Side-chain swaps in a minibinder against a Eubacteriales protein

The binder covered a mixed surface on its target, a large polyvalent protein associated domain-containing protein from Eubacteriales. Strands presented leucines and a tyrosine beside acidic side chains, a neighbouring loop carried an aspartate and an arginine, and a helix supplied a tryptophan and another leucine.

The target sequence, possibly one domain of the full protein, was: METGELFLETLHVKDEAGVERSFDYYILLEHLELEGYSGESYGVKIEEKETGEVAIAPDVTCRSSVIYQLAQTLLLHQVTPCTLVDVIQDWLS

The starting minibinder, 89 residues long, was: SNNSTDDISSEEIRSIIRRIFKKAEKIGRKNEKKGNKEAKILYEILESLFEILERLLEADEENYQHKIFRVFVLLVKVYKKFRELAPAQ

This is the structural model for those sequences.
């Protein structure tokens, strides 16, 4: 079973107090083989570099093009670890 | 995708989860007397995921495809862990 992370981009922002914060965005990959199923599972991960705060939304889609477009949307909207799960749940609904 | 070959179909999912649940039942019966609490919990989770996934597949609306995929992958991962707890012969 193969797993991995693909680093995409670091987002640099300032919070409301003027403190600079850095967020690394990743695509997560897992290959699954079991009981006749063989396929890829993609997710996303966001990590704040200064604090090490991490949020993960695994197993979002089996399609690489879909997860790549989702990750770009998360970057565009400056999604952070604390909101990632809620944003993904809304995207899935 | 333009030809849908990357997507797993509802029929494939149904076939796979039937095989998984049948095997999980057999393992569960063999392990009843051993009292492995983790295996029992994982089996109960598998039952719940199977019921949820069957309901989603019965509804089979386009908007459910991502939810079906996530529940299916979770079921596969839980079954894999459940199997690891089965005694090696």
């Amino acid at each position: 079973m193969e797993t991995g992370e693909l680093f995409l981009e670091t987002l640099h922002v300032k919070d409301e107090a003027g403190v600079e914060r850095s967020f690394d965005y990743y695509i997560l990959l897992e290959h699954l083989e079991l009981e006749g199923y063989s396929g890829e599972s993609y997710g996303v991960k966001i990590e704040e570099k200064e604090t090490g705060e991490v949020a993960i939304a695994p197993d979002v889609t089996c399609r690489s093009s879909v997860i790549y477009q989702l990750a770009q949307t998360l970057l565009l909207h400056q999604v952070t670890p604390c909101t990632l799960v809620d944003v993904i749940q809304d995207w899935l609904s | 995708s333009n030809n849908s070959t990357d997507d797993i179909s509802s029929e494939e999912i149904r076939s796979i989860i039937r095989r998984i649940f049948k095997k999980a039942e057999k393992i569960g019966r063999k392990n009843e007397k051993k009292g492995n609490k983790e295996a029992k919990i994982l089996y109960e989770i598998l039952e719940s995921l199977f019921e949820i996934l069957e309901r989603l597949l019965e509804a089979d609306e386009e908007n459910y495809q991502h939810k079906i995929f996530r529940v299916f992958v979770l079921l596969v991962k839980v079954y894999k862990k459940f199997r690891e707890l089965a005694p090696a012969q």

All structures and binding outcomes here were computed, and none was measured.

At the start, the binder's third helix lay across the site, running from target W91 and L92 past the D59 to R63 loop and on to L34 and E35. Its first helix met target E35 and Y37, and its N-terminal loop reached target Y37 and R63. A script chose the swaps, and each candidate was built from and compared with the current lead, initially the starting design.

Candidate E25L behaved in the predictions as a binder equivalent to the current lead. Position 25 sat in the binder's first helix, where neither glutamate nor leucine kept contact with the target, so the exchange of a charge for a hydrophobic group probably had little to act on. The swap was not kept.

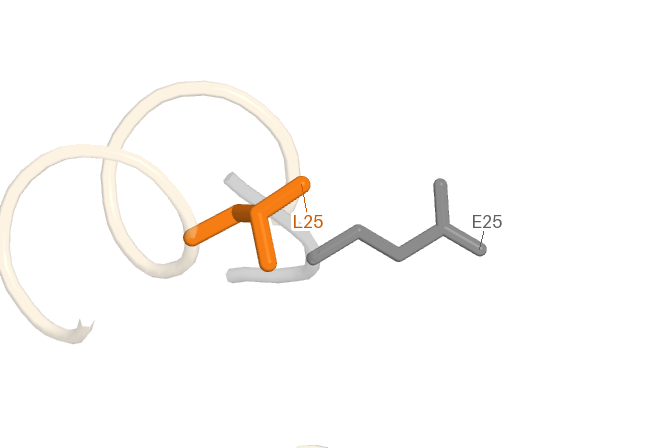
Binder swap E25L is shown with the old side chain gray and the new one orange, and no target residue, otherwise blue, is near enough to draw. Dashes in these pictures mark polar contacts in a single prediction; the discussion ignores those that don't recur across predictions.

The I45K candidate's predicted affinity probably stayed level with that of the current lead. Neither isoleucine nor lysine engaged the target from this position in the binder's second helix, and I45 was retained.

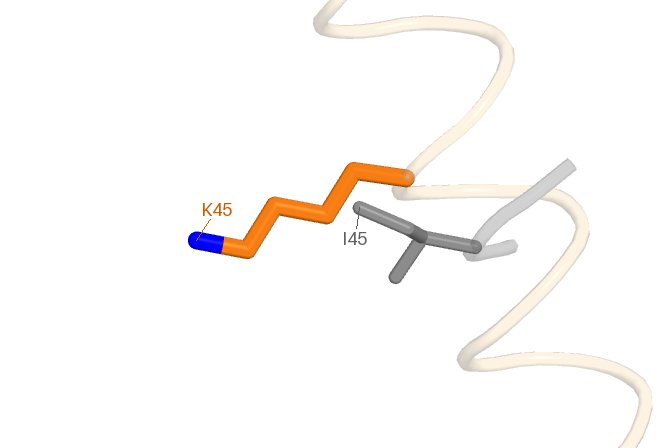
Binder swap I45K is shown with no target residue close enough to include.

Given F72Y, the candidate was expected to fall short of the current lead in binding the target. F72, in the binder's third helix, had rested against target Y37, whereas the tyrosine version could not be placed reliably. The added hydroxyl may have been costly to bury without a hydrogen-bond partner. Phenylalanine stayed.

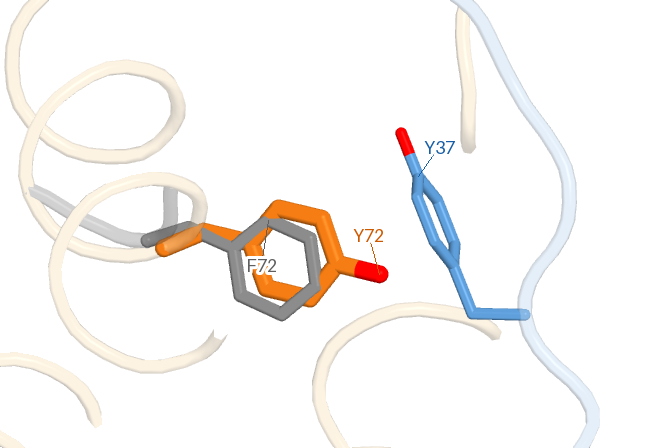
Binder swap F72Y is shown beside target Y37.

With D7A+K67N+R83L, the binder's computed affinity stayed where it was. Loop residue D7 gave up a salt bridge to target R63. In the third helix, K67 lost its faint touch on target L92 and S93, and R83 lost its salt bridge to target E35. No replacement made a lasting contact. The bridges may have been worth little, as is common where water competes for charges. The set was not carried forward.

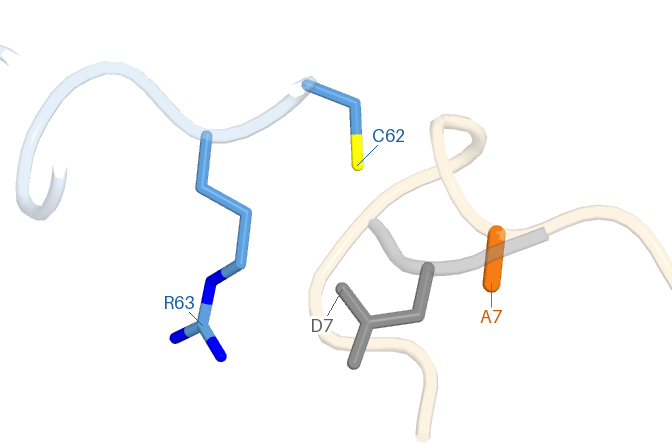
Binder swap D7A is shown with target C62 and R63.

Candidate F69L was modelled as a compromised binder and was dropped. From the third helix, binder F69 had lain against target S41 and the stretch from D59 to C62. Leucine yielded no dependable bound arrangement, which suggested that hydrophobicity alone could not stand in for the broad, flat ring.

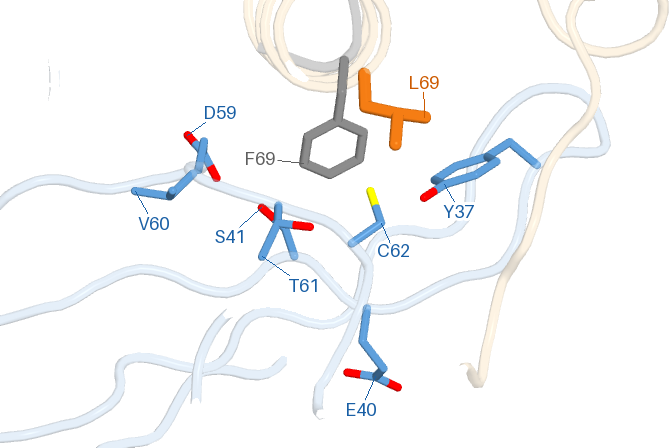
Binder swap F69L is shown with target Y37, S41 and D59 to C62.

The K67R candidate's predicted affinity probably matched that of the current lead, which stayed in place. Binder K67 had only grazed target L92 and S93, and arginine kept the charge without finding a steady partner. Binder F69 also lost its contact with target D59, at no evident cost.

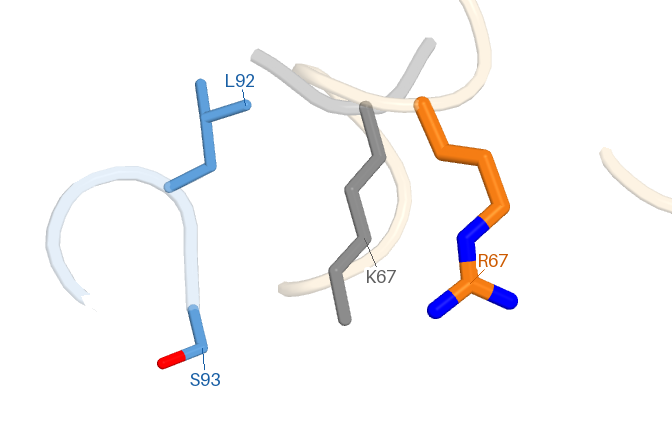
Binder swap K67R is shown near target L92 and S93.

Given D7E+F69L+V73Q, the candidate was expected to bind less well than the current lead. It lengthened the acid that had paired with target R63, removed the ring at 69, and put a polar amide where third-helix V73 had touched target L32 and D59. No reliable complex emerged, and the set was discarded. F69L had already been unfavorable alone, so the other swaps could not be judged.

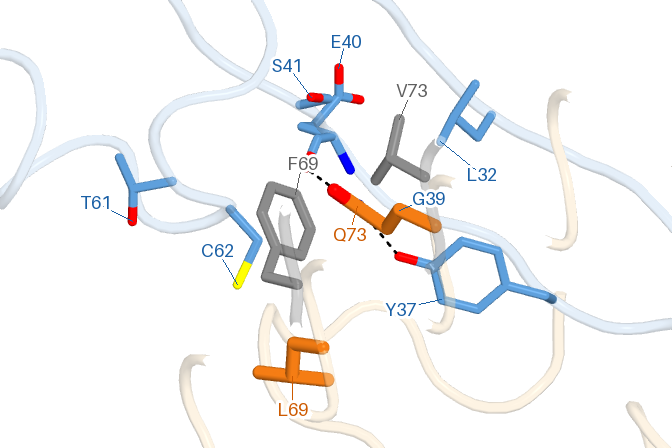
Binder swaps V73Q and F69L are shown with target L32, Y37, S41, T61 and C62.

With R19K+I20V+R70D, the binder's predicted affinity fell, and the swaps were left behind. In the first helix, R19 had hydrogen-bonded to the backbone of target E35 while I20 leaned on that residue. Third-helix R70 had bonded to the backbone of target P58 and D59 and touched L92. An aspartate there could have been repelled by target D59, but the new placement was uncertain and no swap was tested alone.

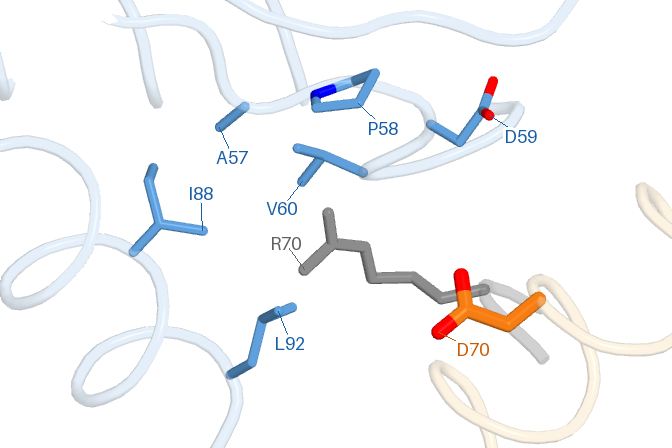
Binder swap R70D is shown with target P58, D59, V60 and L92.

Candidate R70L+K77N+K80Y behaved as a weaker binder in the predictions and was set aside. Besides replacing R70, it removed binder K77, which had formed salt bridges with target E30 and D59, and K80, which had rested on target M1. Stripping positive charge from a helix facing acidic residues was a plausible cause, although no trustworthy structure showed the new contacts.

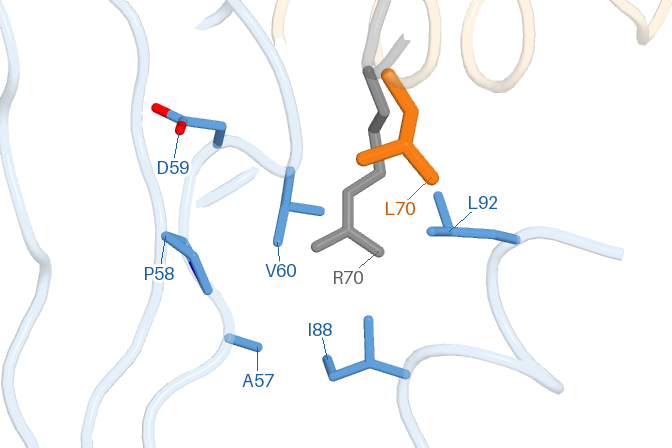
Binder swap R70L is shown with target P58, D59, V60 and L92.

The F69T candidate's computed affinity probably sank below that of the current lead. The ring's packing on target S41 and D59 to C62 gave way to an uncertain placement. Threonine, short and branched near the backbone, probably covered less of that surface and suited the helix poorly. It was not kept.

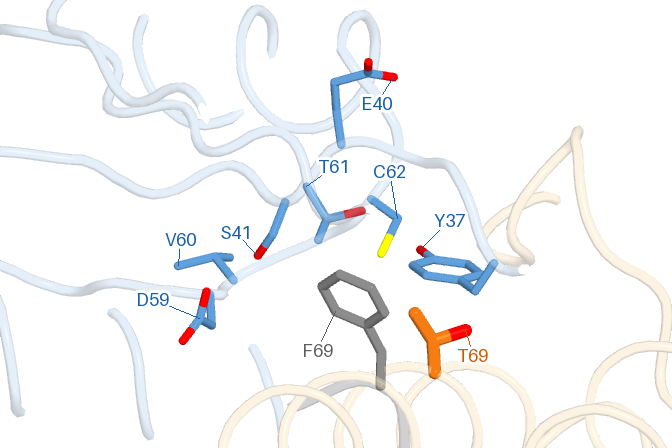
Binder swap F69T is shown against target S41 and D59 to C62.

Given F69N, the candidate was expected to trail the current lead in binding, and it too was dropped. The complex could not be modelled with confidence. A small, neutral amide apparently offered nothing to make up for the ring's contact with the target loop.

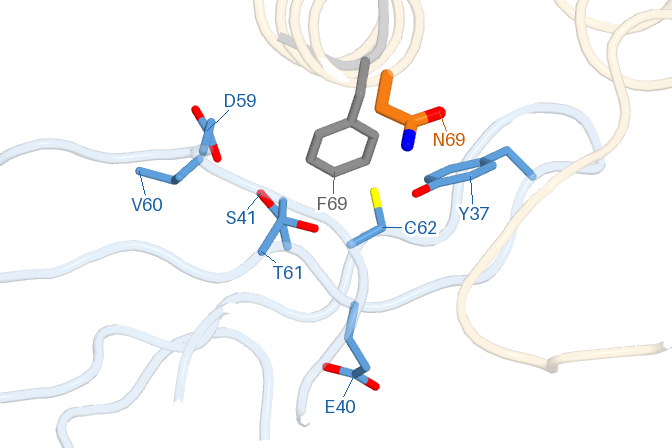
Binder swap F69N is shown with target Y37, E40, S41 and D59 to C62.

With H66Y, the binder's predicted affinity held steady. H66, early in the third helix, had touched target W91 and L92. Tyrosine kept those neighbours and also reached target T61 and V66, but the wider contact brought no clear benefit, so histidine stayed.

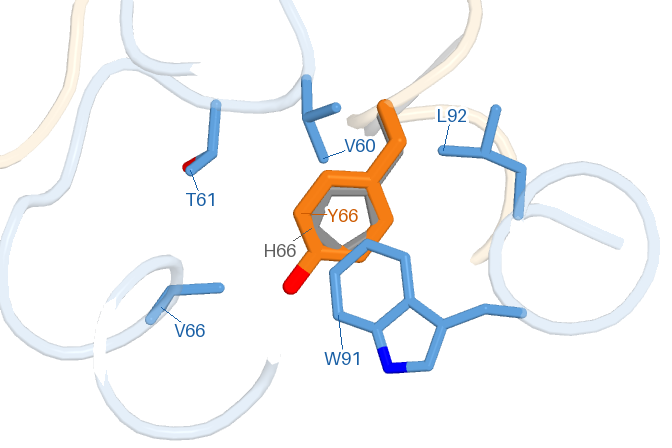
Binder swap H66Y is shown with target T61, V66, W91 and L92.

Candidate I16L was predicted to behave much like the current lead and was not adopted. First-helix I16 had packed against target Y37. Leucine preserved its size and hydrophobicity, but the bound arrangement was uncertain, so contacts could not explain the tie.

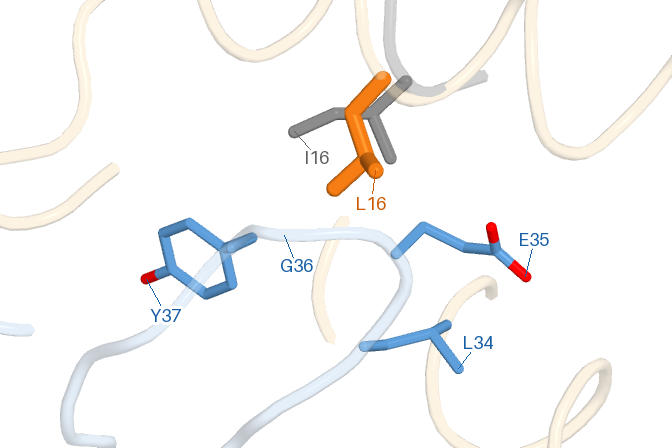
Binder swap I16L is shown beside target L34 to Y37.

The F69I candidate's modelled affinity probably dropped below that of the current lead, which kept F69. Isoleucine gave no reliable placement on the target. As with leucine, a branched aliphatic group seemed unable to reproduce the ring's fit against target S41 and the loop.

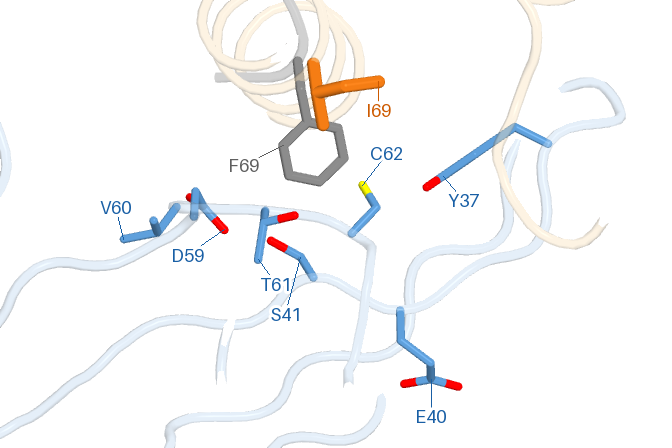
Binder swap F69I is shown facing target S41 and D59 to C62.

Given V76L, the candidate was expected to surpass the current lead in binding the target. Valine at this third-helix position had touched only target L34, while leucine reached both L34 and Y37. The longer side chain probably filled space over the hydrophobic strand surface and shielded more of it from water. This candidate became the current lead.

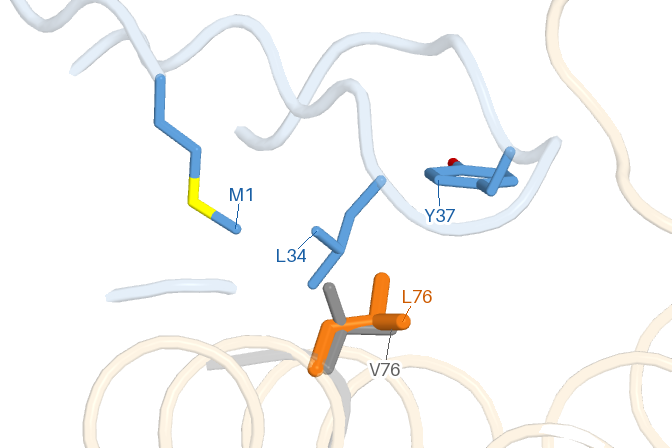
Binder swap V76L is shown with target M1, L34 and Y37.

With N3V, the computed affinity stayed level with that of the V76L lead. N3, in the binder's N-terminal loop, had only brushed target R63, and valine made no lasting contact. Little seemed to be lost or gained, and N3 remained.

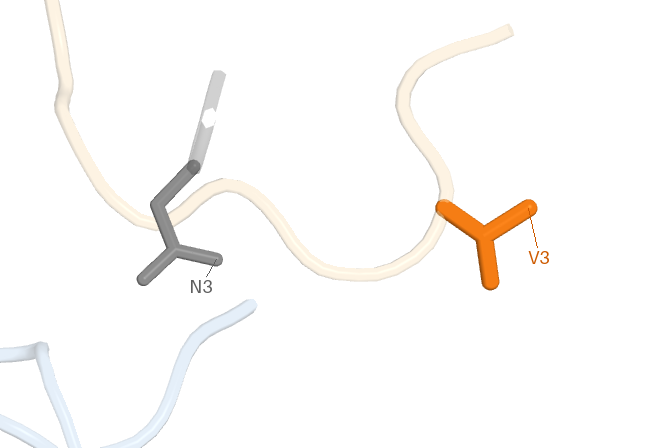
Binder swap N3V is shown with the old binder laid onto the new pose and no target residue near enough to draw.

Candidate F69D behaved in the predictions as a greatly improved binder and became the current lead, with V76L retained. Aspartate gave up the ring's contacts with target S41, D59 and V60, kept T61 and C62, and settled against R63 in a salt bridge. The binder shifted as well. Its loop residue D6 gained hydrogen bonds to target R63 and S64, while its V73 lost contact with target L32.

Charge pairing and the newly engaged loop probably outweighed the lost packing. That reading also fitted leucine, isoleucine, threonine and the similarly shaped asparagine, which all removed the ring without offering target R63 a negative charge. Those candidates had lacked V76L, however, so the comparison was imperfect.

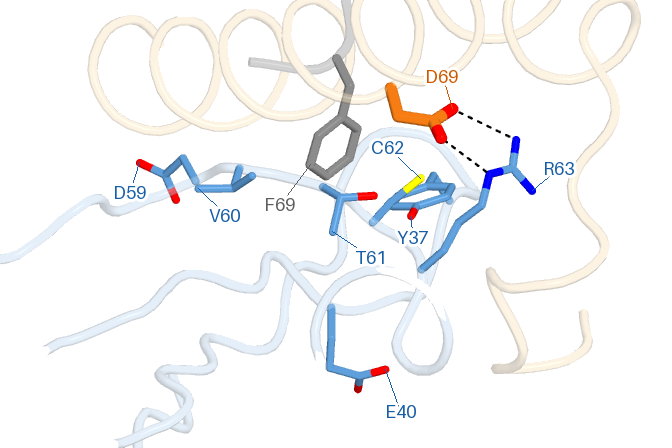
Binder swap F69D is shown with target Y37, E40 and D59 to R63.

The I8L+H66R+R70H candidate's predicted affinity probably rose above that of the current lead, and all three swaps were kept. In the binder's loop, L8 preserved a backbone hydrogen bond to target R63 but lost the packing on Y37, and T5 gained its own backbone bond to R63. Binder R66 left target V66, stayed against W91 and added a hydrogen bond to the W91 backbone.

Binder H70 bonded to the backbone of target D59 and V60, where arginine had used P58 and D59, and it still packed against V60 and L92, though no longer D59. A better match to exposed target backbone may have helped, but no single swap could be credited.

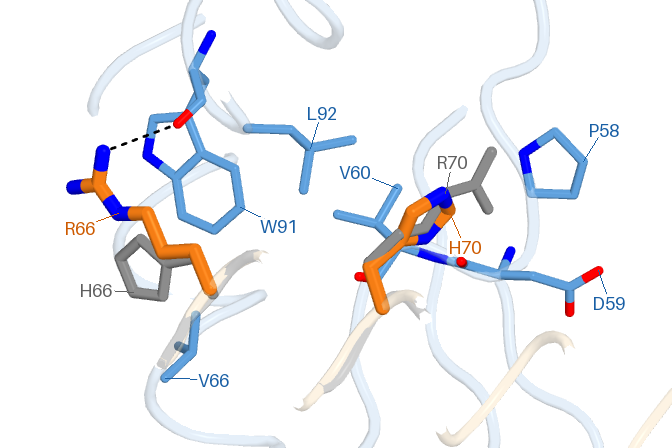
Binder swaps R70H and H66R are shown with target P58, D59, V60, V66, W91 and L92.

The best design overall carried I8L+H66R+F69D+R70H+V76L. It was predicted to bind far better than the start, and its interface was modelled with confidence.

Its sequence was: SNNSTDDLSSEEIRSIIRRIFKKAEKIGRKNEKKGNKEAKILYEILESLFEILERLLEADEENYQRKIDHVFVLLLKVYKKFRELAPAQ

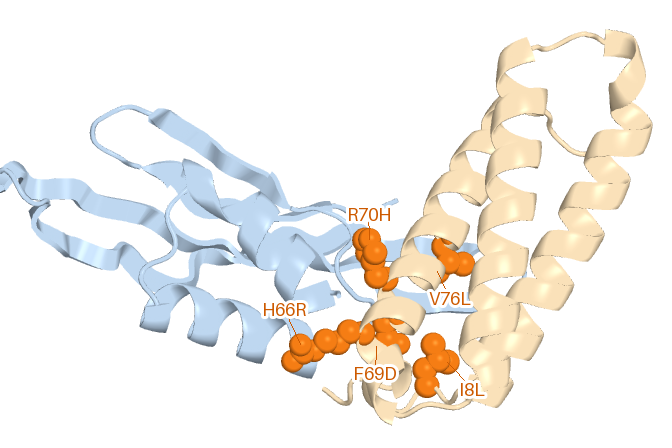
The whole final complex is shown with the target pale blue, the binder pale orange and the side chains that differ from the start as orange spheres.

Overall, the predictions favored a third helix that matched each part of the target surface in turn. Over target L32, L34 and Y37, they favored hydrophobic side chains, with leucine preferred to valine at binder position 76 and phenylalanine to tyrosine at 72. Beside target R63, they favored aspartate at 69, accompanied by hydrogen bonds from the binder's N-terminal loop. The best design also offered hydrogen bonds to target backbone from R66 and H70, supported only as a set with L8, and kept a positive K77 against target E30 and D59.

The predictions disfavored smaller neutral replacements for the ring at binder position 69, a hydroxyl at 72, and the combinations that put an acid at 70 or removed the positive charges at 70, 77 and 80 together. Swaps away from the interface, at 25 and 45, or at its fringe, at 3 and 67, brought no predicted gain.